The site on this bacterial methionine aminopeptidase poses a mixed chemical problem. Its loops set aromatic rings beside acidic side chains, arginines and exposed backbone, so a binder has to cover greasy surface while finding partners for the polar groups it buries.

Target sequence: MVEIKTAAELALMRRASGIVAEVLALLKMEVRPGISTAELNSLAERGIRAREALPAFLGYRGYPAALCVSINEEVVHGIPDAKRIVRDGDLVSLDLGAVYRGFYGDAAITVAVGTVGPERSRLMEVTEASLSAALSEVRSGARLGDVCHAVEKLVTKNGMSVVREFTGHGIGRHLHEEPSIPNYGKPGTGVTLRPGMTLAIEPMVCLGNPGVVVKSDGWTAVSADGSCTAHFEHTVAVTEAGCEILSVISHG

The binder is a 126-residue nanobody, numbered sequentially along its chain and not by an antibody scheme.

Starting sequence: EVQLVESGGGLVQAGDSLRLSCTASGRTPSLIYVAWFRQAPGKEREFVSVIDRYEGSTDYADSVRGRFSISADSAKNTVYLQMNSLKPEDTAVYYCAVLNALGRANPSDPNLYAHWGQGTQVTVSS

Computed backbone of the complex, before any changes:
């Protein structure tokens, strides 16, 4: 059953998701050659706690950090570490969650470090555009398959591959709620969207062939062919005529 | 490092039941997705069943749906596969595997699993 949030619950989710957006914006400014992924994680954790929220990922299912930092061929769930250093030319995906008064927000961005080549630049652009394409399909009465297909359509049209092994999800009082939101879908199928549903939509794209494997650390997912990857995510609420992006910086 | 030990396999006749166990030990395992896969002689490893121990949801391959049941005992760090109405086609080495995922995963792909048990043989005679 997909949960419908009340106006009061949505207000809490706006704050939780907004905190994530604020901290991700700060992290983006700090990503540079020579910074360790552990330093980025420390900044993320402090940023969340300073805003009276808790890091959603820390301890969740045993995950050991507040921030997932996934570099180049690493799709998701890269573990921050003092020996993992960001370098010029990297694509760095930053995925962060926060809990604010019992409600979750979840978002991700990919950052180009220094000078990246045209293929990596195009990968970022296509991945972010696929998120926008999915969001343009979100409205009351839409089918989830239409939303998921919009990602798949744009990505494959550009000669790239969607990650099929991990999905987006509903979000609310729990980090992961129904429904699962794949990066692919059949138009006209799936859950019918209704106002007050809250969704984490998160395209994950490989520059090369499809296929992902998990490294021996048990967490980090990497493209099987070693090609570069990108990840973008927003937490959104379904509205009558569209969606509200909750994971934005608030101008209150 | 997680270590997984399967038990409960054996030789049975068609129509019989068996219960397989998968017990985890080692470094504090996050046993998020615990899955059973099987491999018959000359075939690829195939998905049998999975439990998401955090959400409690389960899933099954079509070939075993309605006959097999997966469950977990958190107190014992053990996952069970109850196999009813066994058929000769169920003959295989059964492996348990663990996938830890922060995000929501499609857990039927064996390539996602980094940690596997050594397997237990199930033989179903006709």
């Amino acid at each position: 059953m997909v949960e419908i949030k009340t106006a009061a619950e949505l207000a809490l989710m706006r704050r939780a998701s907004g905190i994530v957006a604020e901290v991700l914006a700060l992290l983006k400014m700090e990503v540079r050659p020579g910074i360790s992924t552990a330093e980025l994680n420390s900044l993320a954790e402090r940023g969340i706690r300073a805003r009276e929220a808790l890091p959603a990922f820390l301890g969740y299912r045993g995950y050991p950090a507040a921030l997932c930092v996934s570099i180049n061929e690493e799709v998701v769930h890269g573990i921050p570490d003092a020996k993992r250093i960001v370098r010029d030319g990297d694509l760095v995906s930053l995925d962060l969650g926060a809990v604010y008064r019992g409600f979750y927000g979840d978002a991700a961005i990919t950052v180009a470090v220094g000078t990246v080549g045209p293929e990596r630049s195009r990968l970022m652009e296509v991945t972010e555009a696929s998120l926008s394409a999915a969001l343009s399909e979100v409205r009351s009465g839409a089918r989830l398959g239409d939303v998921c297909h919009a990602v798949e359509k744009l990505v494959t049209k550009n000669g790239m591959s969607v990650v099929r092994e991990f999905t987006g999800h509903g979000i609310g009082r729990h980090l992961h709620e129904e429904p699962s939101i794949p990066n692919y879908g059949k138009p006209g199928t799936g859950v019918t969207l209704r106002p007050g549903m809250t969704l984490a939509i998160e395209p994950m794209v490989c520059l090369g062939n499809p296929g992902v494997v998990v490294k021996s650390d048990g967490w980090t997912a990497v493209s099987a062919d070693g090609s570069c990857t990108a990840h973008f995510e927003h937490t959104v609420a379904v509205t009558e005529a569209g969606c509200e992006i909750l994971s934005v910086i608030s101008h209150g | 490092e997680v270590q997984l030990v399967e038990s409960g396999g054996g030789l049975v006749q068609a129509g019989d039941s068996l219960r397989l166990s998968c017990t985890a030990s080692g470094r504090t395992p996050s046993l998020i997705y615990v899955a059973w896969f099987r491999q018959a002689p000359g075939k690829e490893r195939e998905f049998v069943s999975v439990i998401d121990r955090y959400e409690g949801s389960t899933d099954y391959a079509d070939s075993v749906r309605g006959r097999f049941s997966i469950s977990a005992d958190s107190a014992k760090n053990t996952v069970y596969l109850q196999m009813n109405s066994l058929k000769p086609e169920d003959t295989a080495v059964y492996y348990c595997a663990v996938l830890n995922a922060l995000g929501r995963a499609n857990p039927s792909d064996p390539n996602l699993y980094a940690h596997w048990g050594q397997g237990t043989q199930v033989t179903v005679s006709s």

Nothing here was measured: every structure and effect is a computer prediction.

At the outset, the binder's CDR1 and CDR2 gather around target Y60 and R61, while CDR3 spreads across the rest of the site. Each mutant is made from, and compared with, the best design so far, called the template.

Does L112->A make the binder less sticky toward the target? Yes, it is predicted to be less sticky. In the template, this CDR3 leucine rests against target E165, F166 and V212, and the mutant has no reliable binding pose. Alanine is probably too short to cover that partly greasy patch, and the leucine stays.

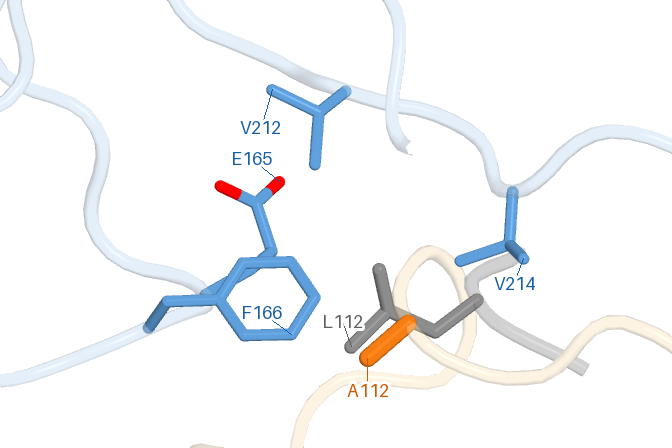
L112->A beside target E165, F166, V212 and V214, with the old side chain in gray, the new one in orange and target residues in blue. In every panel, a dashed line is a polar contact in that particular model; only those that persist from model to model count as bonds in the text.

Does A105->R/N106->I/L112->F help or harm binding? It harms predicted binding badly. In CDR3, A105 lies against target F166, N106 hydrogen-bonds to the backbone of R164 and E165, and L112 covers the neighboring patch. With all three swapped, no convincing complex emerges. The bulkier side chains may crowd this stretch, but the blame cannot be divided.

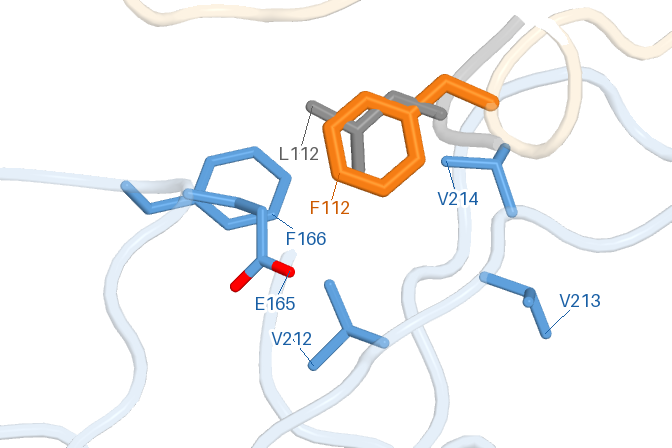
L112->F near target E165, F166 and V212 to V214.

Is S30->N/R104->Q/L112->H worth making? Probably not, as binding is predicted to fall sharply and the pose becomes uncertain. S30 in CDR1 only grazes target R61 and G62. R104 in CDR3 is far more involved, forming a salt bridge with target E178 and hydrogen bonds to S180 and the backbone of T167 and E177. Glutamine lacks the charge for that bridge and histidine makes position 112 more polar, so either could be costly.

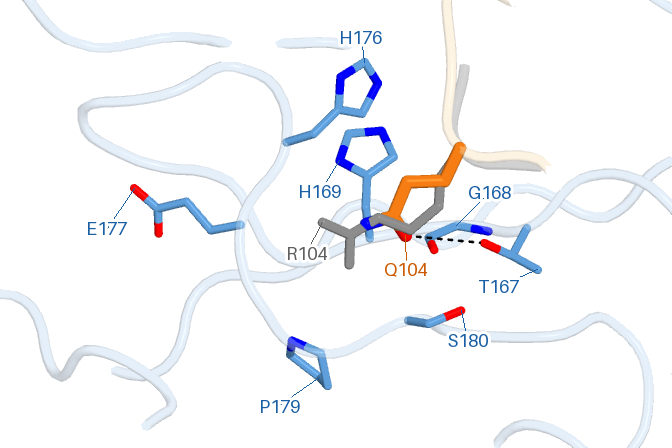
R104->Q among target T167, H169, H176, E177 and S180.

What is the expected effect of L102->N/R104->Y? It is expected to diminish binding greatly. L102 in CDR3 nestles among the rings of target F57, Y60, Y63 and H77, a natural home for a hydrophobic side chain. Asparagine brings a polar amide there, while tyrosine removes the positive charge facing target E178. Together they leave no dependable pose.

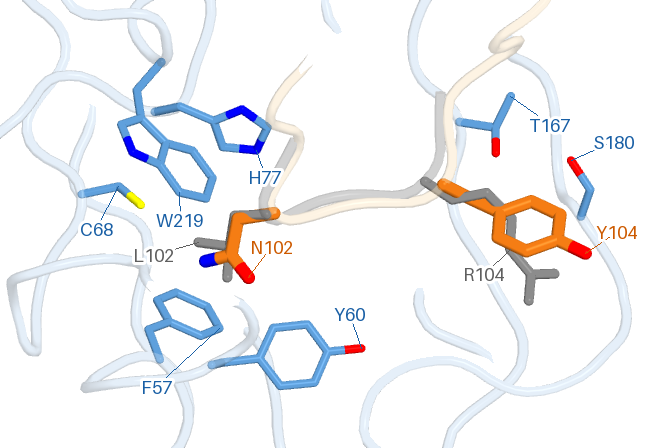
L102->N/R104->Y with target F57, Y60, H77, T167, S180 and W219.

Is N106->F affinity-enhancing, affinity-reducing or neutral? It is predicted to be strongly affinity-reducing. Asparagine lies along target E165 and hydrogen-bonds to the backbone there and at R164, whereas the mutant cannot be placed with confidence. This lone swap suggests that a large ring is awkward here, though it does not show that the amide is needed.

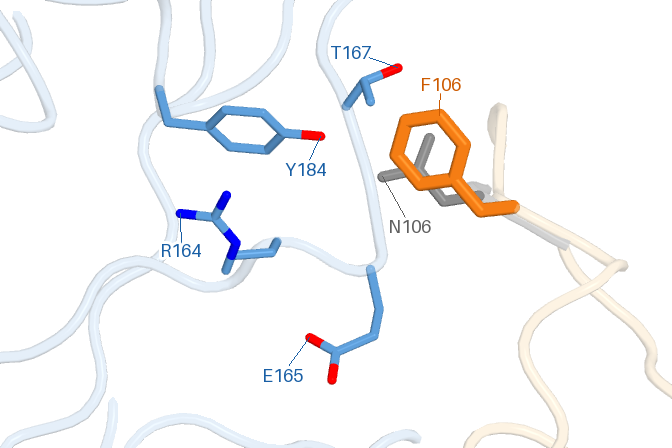
N106->F beside target R164, E165, T167 and Y184.

How does binding fare with Y54->I/L102->Y/R104->K? It is severely impaired in the prediction, with no trustworthy pose. Y54 in CDR2 normally leans on target Y60 and R61, and isoleucine lacks its flat face. Tyrosine may be too large for the aromatic pocket around position 102, and lysine keeps arginine's charge without its fan of hydrogen-bond donors. Any of these might be responsible.

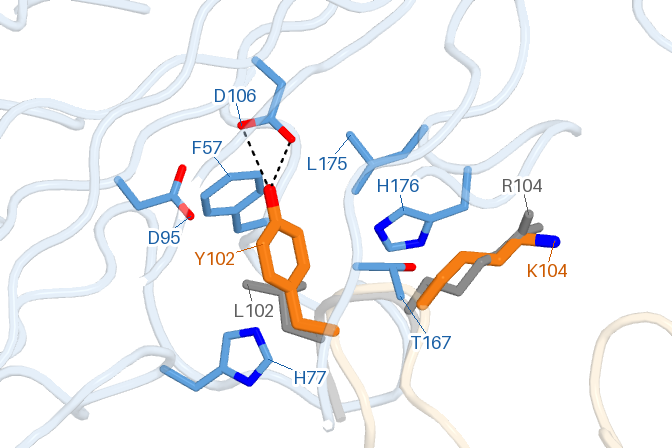
L102->Y/R104->K near target F57, H77, D95, D106, T167 and H176.

Does the binder lose stickiness with L102->R/N111->M/L112->V? Yes, it is predicted to lose a great deal, and no firm pose remains. N111 in CDR3 merely brushes target V213 and V214, so the leucines are the likelier explanation. Arginine puts a charge among the rings of target F57, Y60 and Y63, and valine shortens the reach toward F166.

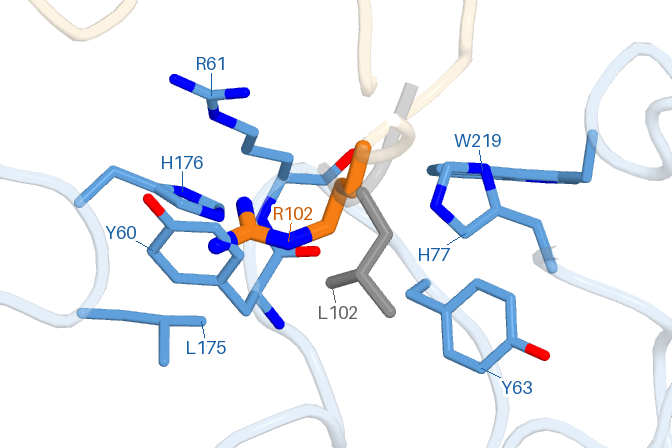
L102->R, with the mutant laid onto the earlier design's pose, among target Y60, R61, Y63, H77 and W219.

Is A101->T/L102->Y a help or a harm? It is a serious harm to predicted binding, leaving the placement unresolved. A101 in CDR3 hydrogen-bonds to target R61 through its backbone, which threonine could also do. Suspicion therefore falls on tyrosine overfilling the leucine's pocket, although that swap is not tested alone.

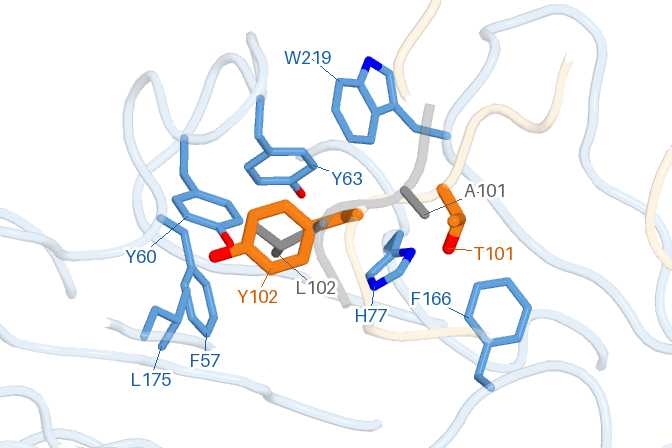
A101->T/L102->Y with target F57, Y60, Y63, H77, F166 and W219.

Would L99->Q/L102->E/R104->G pay off? Probably not, since a steep fall in binding is predicted, without a credible pose. L99 in CDR3 rests on target V214, and glutamine is less suited to that greasy contact. Glutamate would bury a charge in the aromatic pocket, and glycine leaves nothing to reach target E178 or S180.

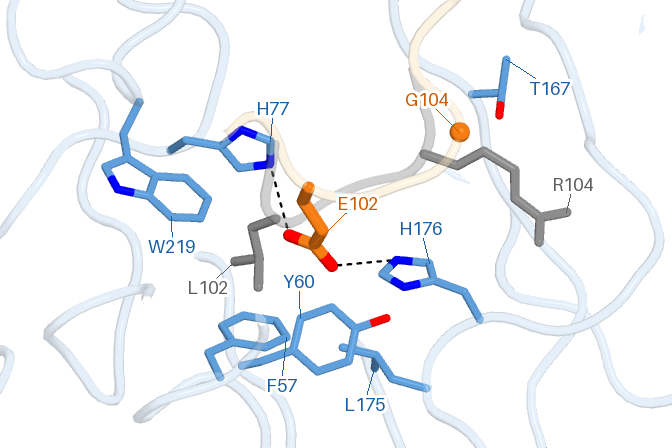
L102->E/R104->G near target F57, Y60, H77, T167 and H176.

What should we expect from E55->D/A101->V/N106->F/P110->A? Binding is expected to diminish. In CDR2, the shorter aspartate loses E55's salt bridge with target R61. V101 touches target F166 in place of the backbone bond to R61, and CDR3 position 110 has no lasting contact before or after. F106 keeps the backbone pairing with target E165 and lies on E165 and T167, but the bond to R164 goes, as does L112's contact with V212. Phenylalanine can thus be accommodated in this company, yet the new packing apparently does not repay the losses.

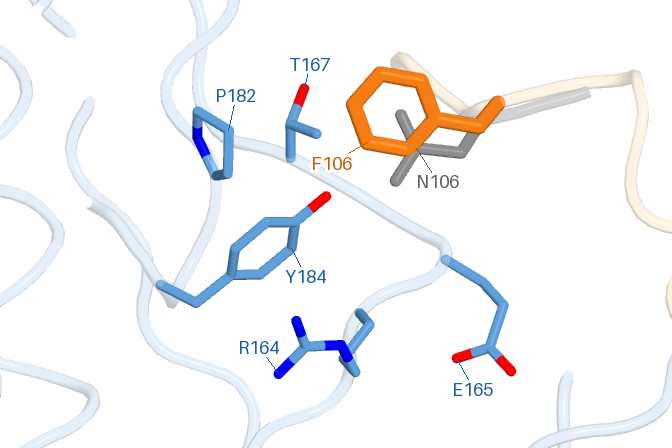
N106->F alongside target R164, E165, T167, P182 and Y184.

How would you classify N106->V/A114->L? It is predicted to be affinity-enhancing, and it becomes the template. Valine gives up the bond to target R164 but keeps the backbone pairing and packing with E165, plausibly because a compact, branched residue favors an extended backbone. In CDR3, A114 only skims target V214 and K215, while leucine settles against S216. Elsewhere, L102 takes over from N100 in touching target W219, and L112 leaves V212. Either swap could supply the gain.

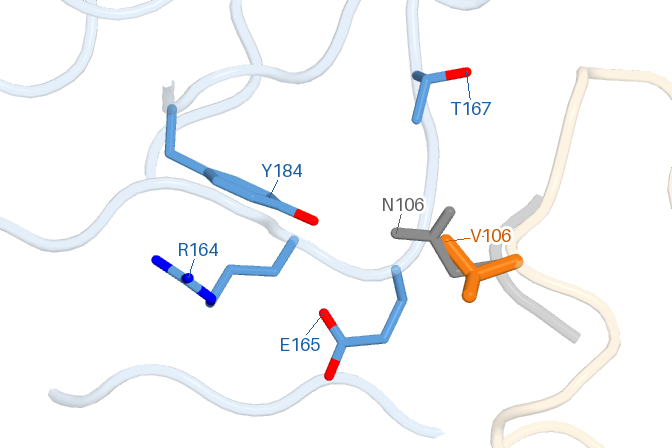
N106->V beside target R164, E165, T167 and Y184.

What is the binding outcome of L112->K? Predicted binding is heavily impaired. The leucine covers target E165 and F166, and although lysine might seem a partner for the glutamate, no reliable pose results. As with alanine, the inference is that this spot wants a sizeable nonpolar side chain.

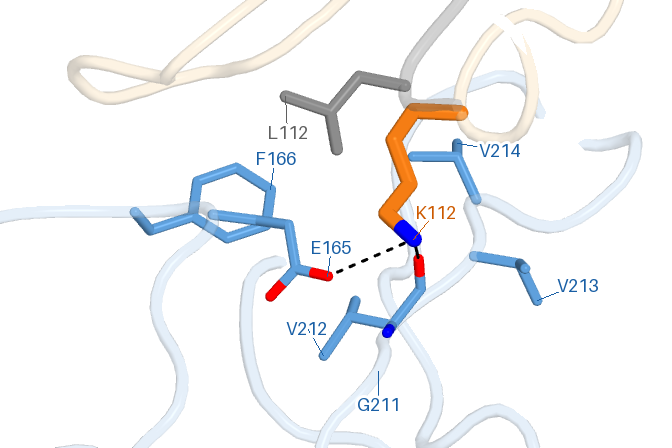
L112->K near target E165, F166 and G211 to V214.

Is the binder less sticky with G103->D/R104->E? Yes, the prediction is that it is less sticky. In CDR3, D103 retains glycine's backbone bonds to target R61 and H77, but brings a negative charge close to target D95, D106 and E202. E104 keeps only the backbone pairing with target T167, losing arginine's contacts with H176, E177, E178 and S180. N100 regains target W219, but repulsion and the lost salt bridge probably outweigh that.

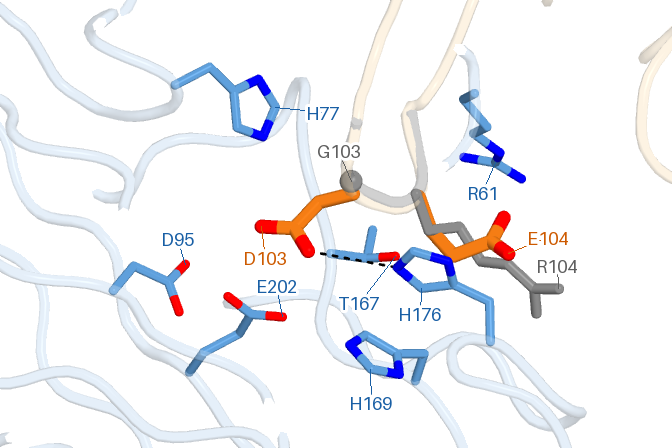
G103->D/R104->E among target R61, H77, D95, T167, H176 and E202.

Does A101->T/D109->A/N111->S help or harm? It helps predicted binding, and all three swaps enter the template. T101 preserves the backbone bond to target R61. In CDR3, D109 sits uncomfortably near the like-charged target E165, whereas alanine packs against it. S111 hydrogen-bonds to the backbone of target V212, where the template's asparagine has no stable contact. Meanwhile R104 shifts its packing from target H176 to H169, and S30 loses a bond to the backbone of R61. Relieved repulsion and the serine's bond are plausible causes, though neither is isolated.

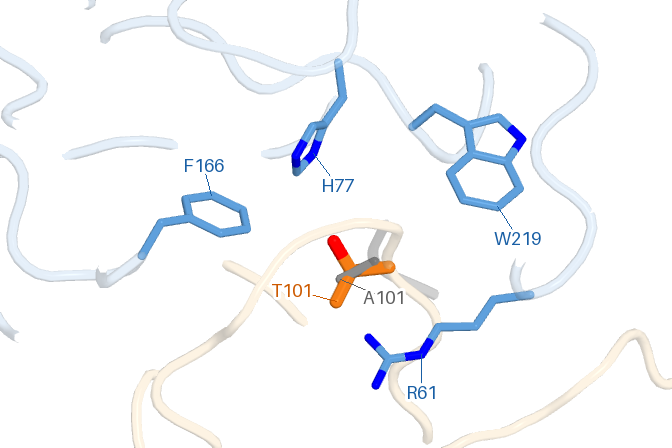
A101->T with target R61, H77, F166 and W219.

Is Y33->I worth a try? Probably, yes: a gain in binding is predicted, and the swap is carried forward. The CDR1 tyrosine makes no consistent contact, but isoleucine packs against target R61, and binder E55 gains a hydrogen bond to target Y60. The smaller side chain may let these loops fit together more snugly.

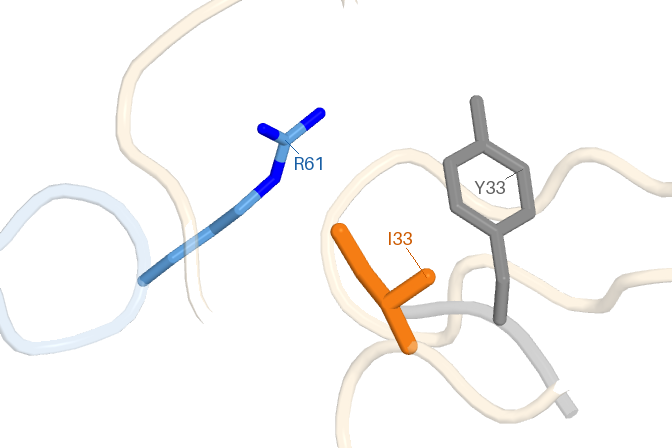
Y33->I next to target R61.

In short, what should R53->T do to binding? It is expected to have essentially no effect, so the template keeps its arginine. Neither residue at this CDR2 position holds a contact with the target. L102 picks up a backbone hydrogen bond to target H176, with no evident benefit.

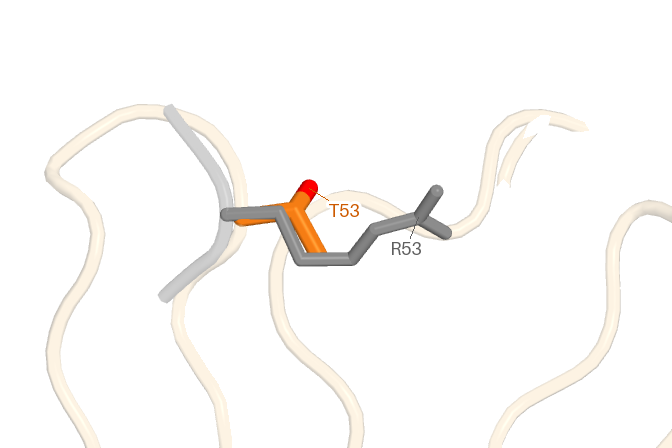
R53->T, with no target residue near enough to be drawn.

Does L99->M/N100->R/P107->Y/P110->E enhance affinity, reduce it or leave it alone? It is predicted to enhance affinity and becomes the template. Within CDR3, R100 keeps the contact that N100 has with target W219 and adds a hydrogen bond to the backbone of D217, as suits a long side chain tipped with donors. Y107 just brushes target R61, where proline has no steady contact, and positions 99 and 110 hold none before or after. Arginine offers the most visible explanation, but replacing the prolines could also reshape the loop.

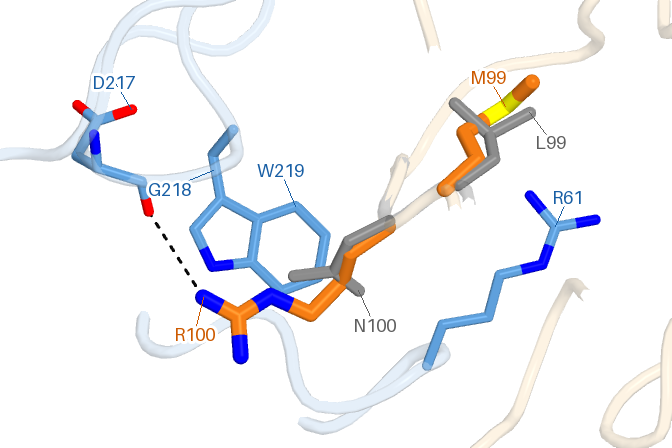
L99->M/N100->R near target R61, D217, G218 and W219.

That mutant is the best design overall, with a confidently modelled interface and far better predicted binding than the start. It carries Y33->I/L99->M/N100->R/A101->T/N106->V/P107->Y/D109->A/P110->E/N111->S/A114->L.

Final sequence: EVQLVESGGGLVQAGDSLRLSCTASGRTPSLIIVAWFRQAPGKEREFVSVIDRYEGSTDYADSVRGRFSISADSAKNTVYLQMNSLKPEDTAVYYCAVMRTLGRAVYSAESLYLHWGQGTQVTVSS

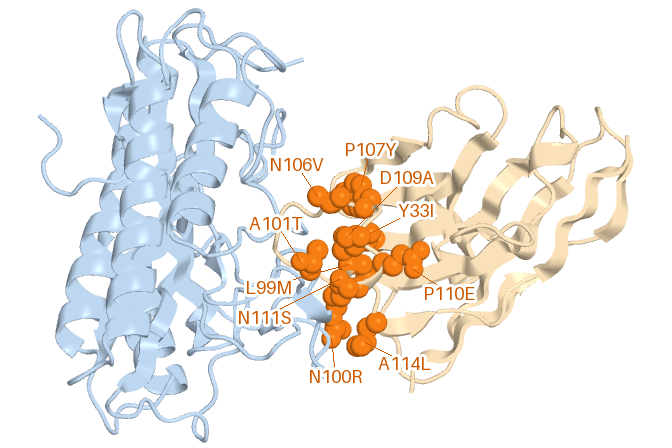
The whole final complex, with the target in pale blue, the binder in pale orange and side chains that differ from the start as orange spheres.

What, then, does this target want from a binder? The predictions favor a CDR3 with leucine at 102 among target F57, Y60, Y63 and H77, glycine at 103, and arginine at 104 to meet target E178 and S180. These positions were only changed alongside others, so their importance is inferred. The evidence is more direct for leucine at 112, against target E165 and F166, where both alanine and lysine lower predicted binding.

Around that core, the favored designs place compact, uncharged residues at 105, 106 and 109 along target E165 and F166, preserving the backbone pairing at 106. They reach the target's 212 to 219 stretch with arginine at 100, serine at 111 and leucine at 114. They also surround target Y60 and R61 with isoleucines at 32 and 33, D52, Y54 and E55. The predictions argue against negative charge at 103, 104 or 109, polar or oversized replacements for the leucines at 102 and 112, and phenylalanine at 106.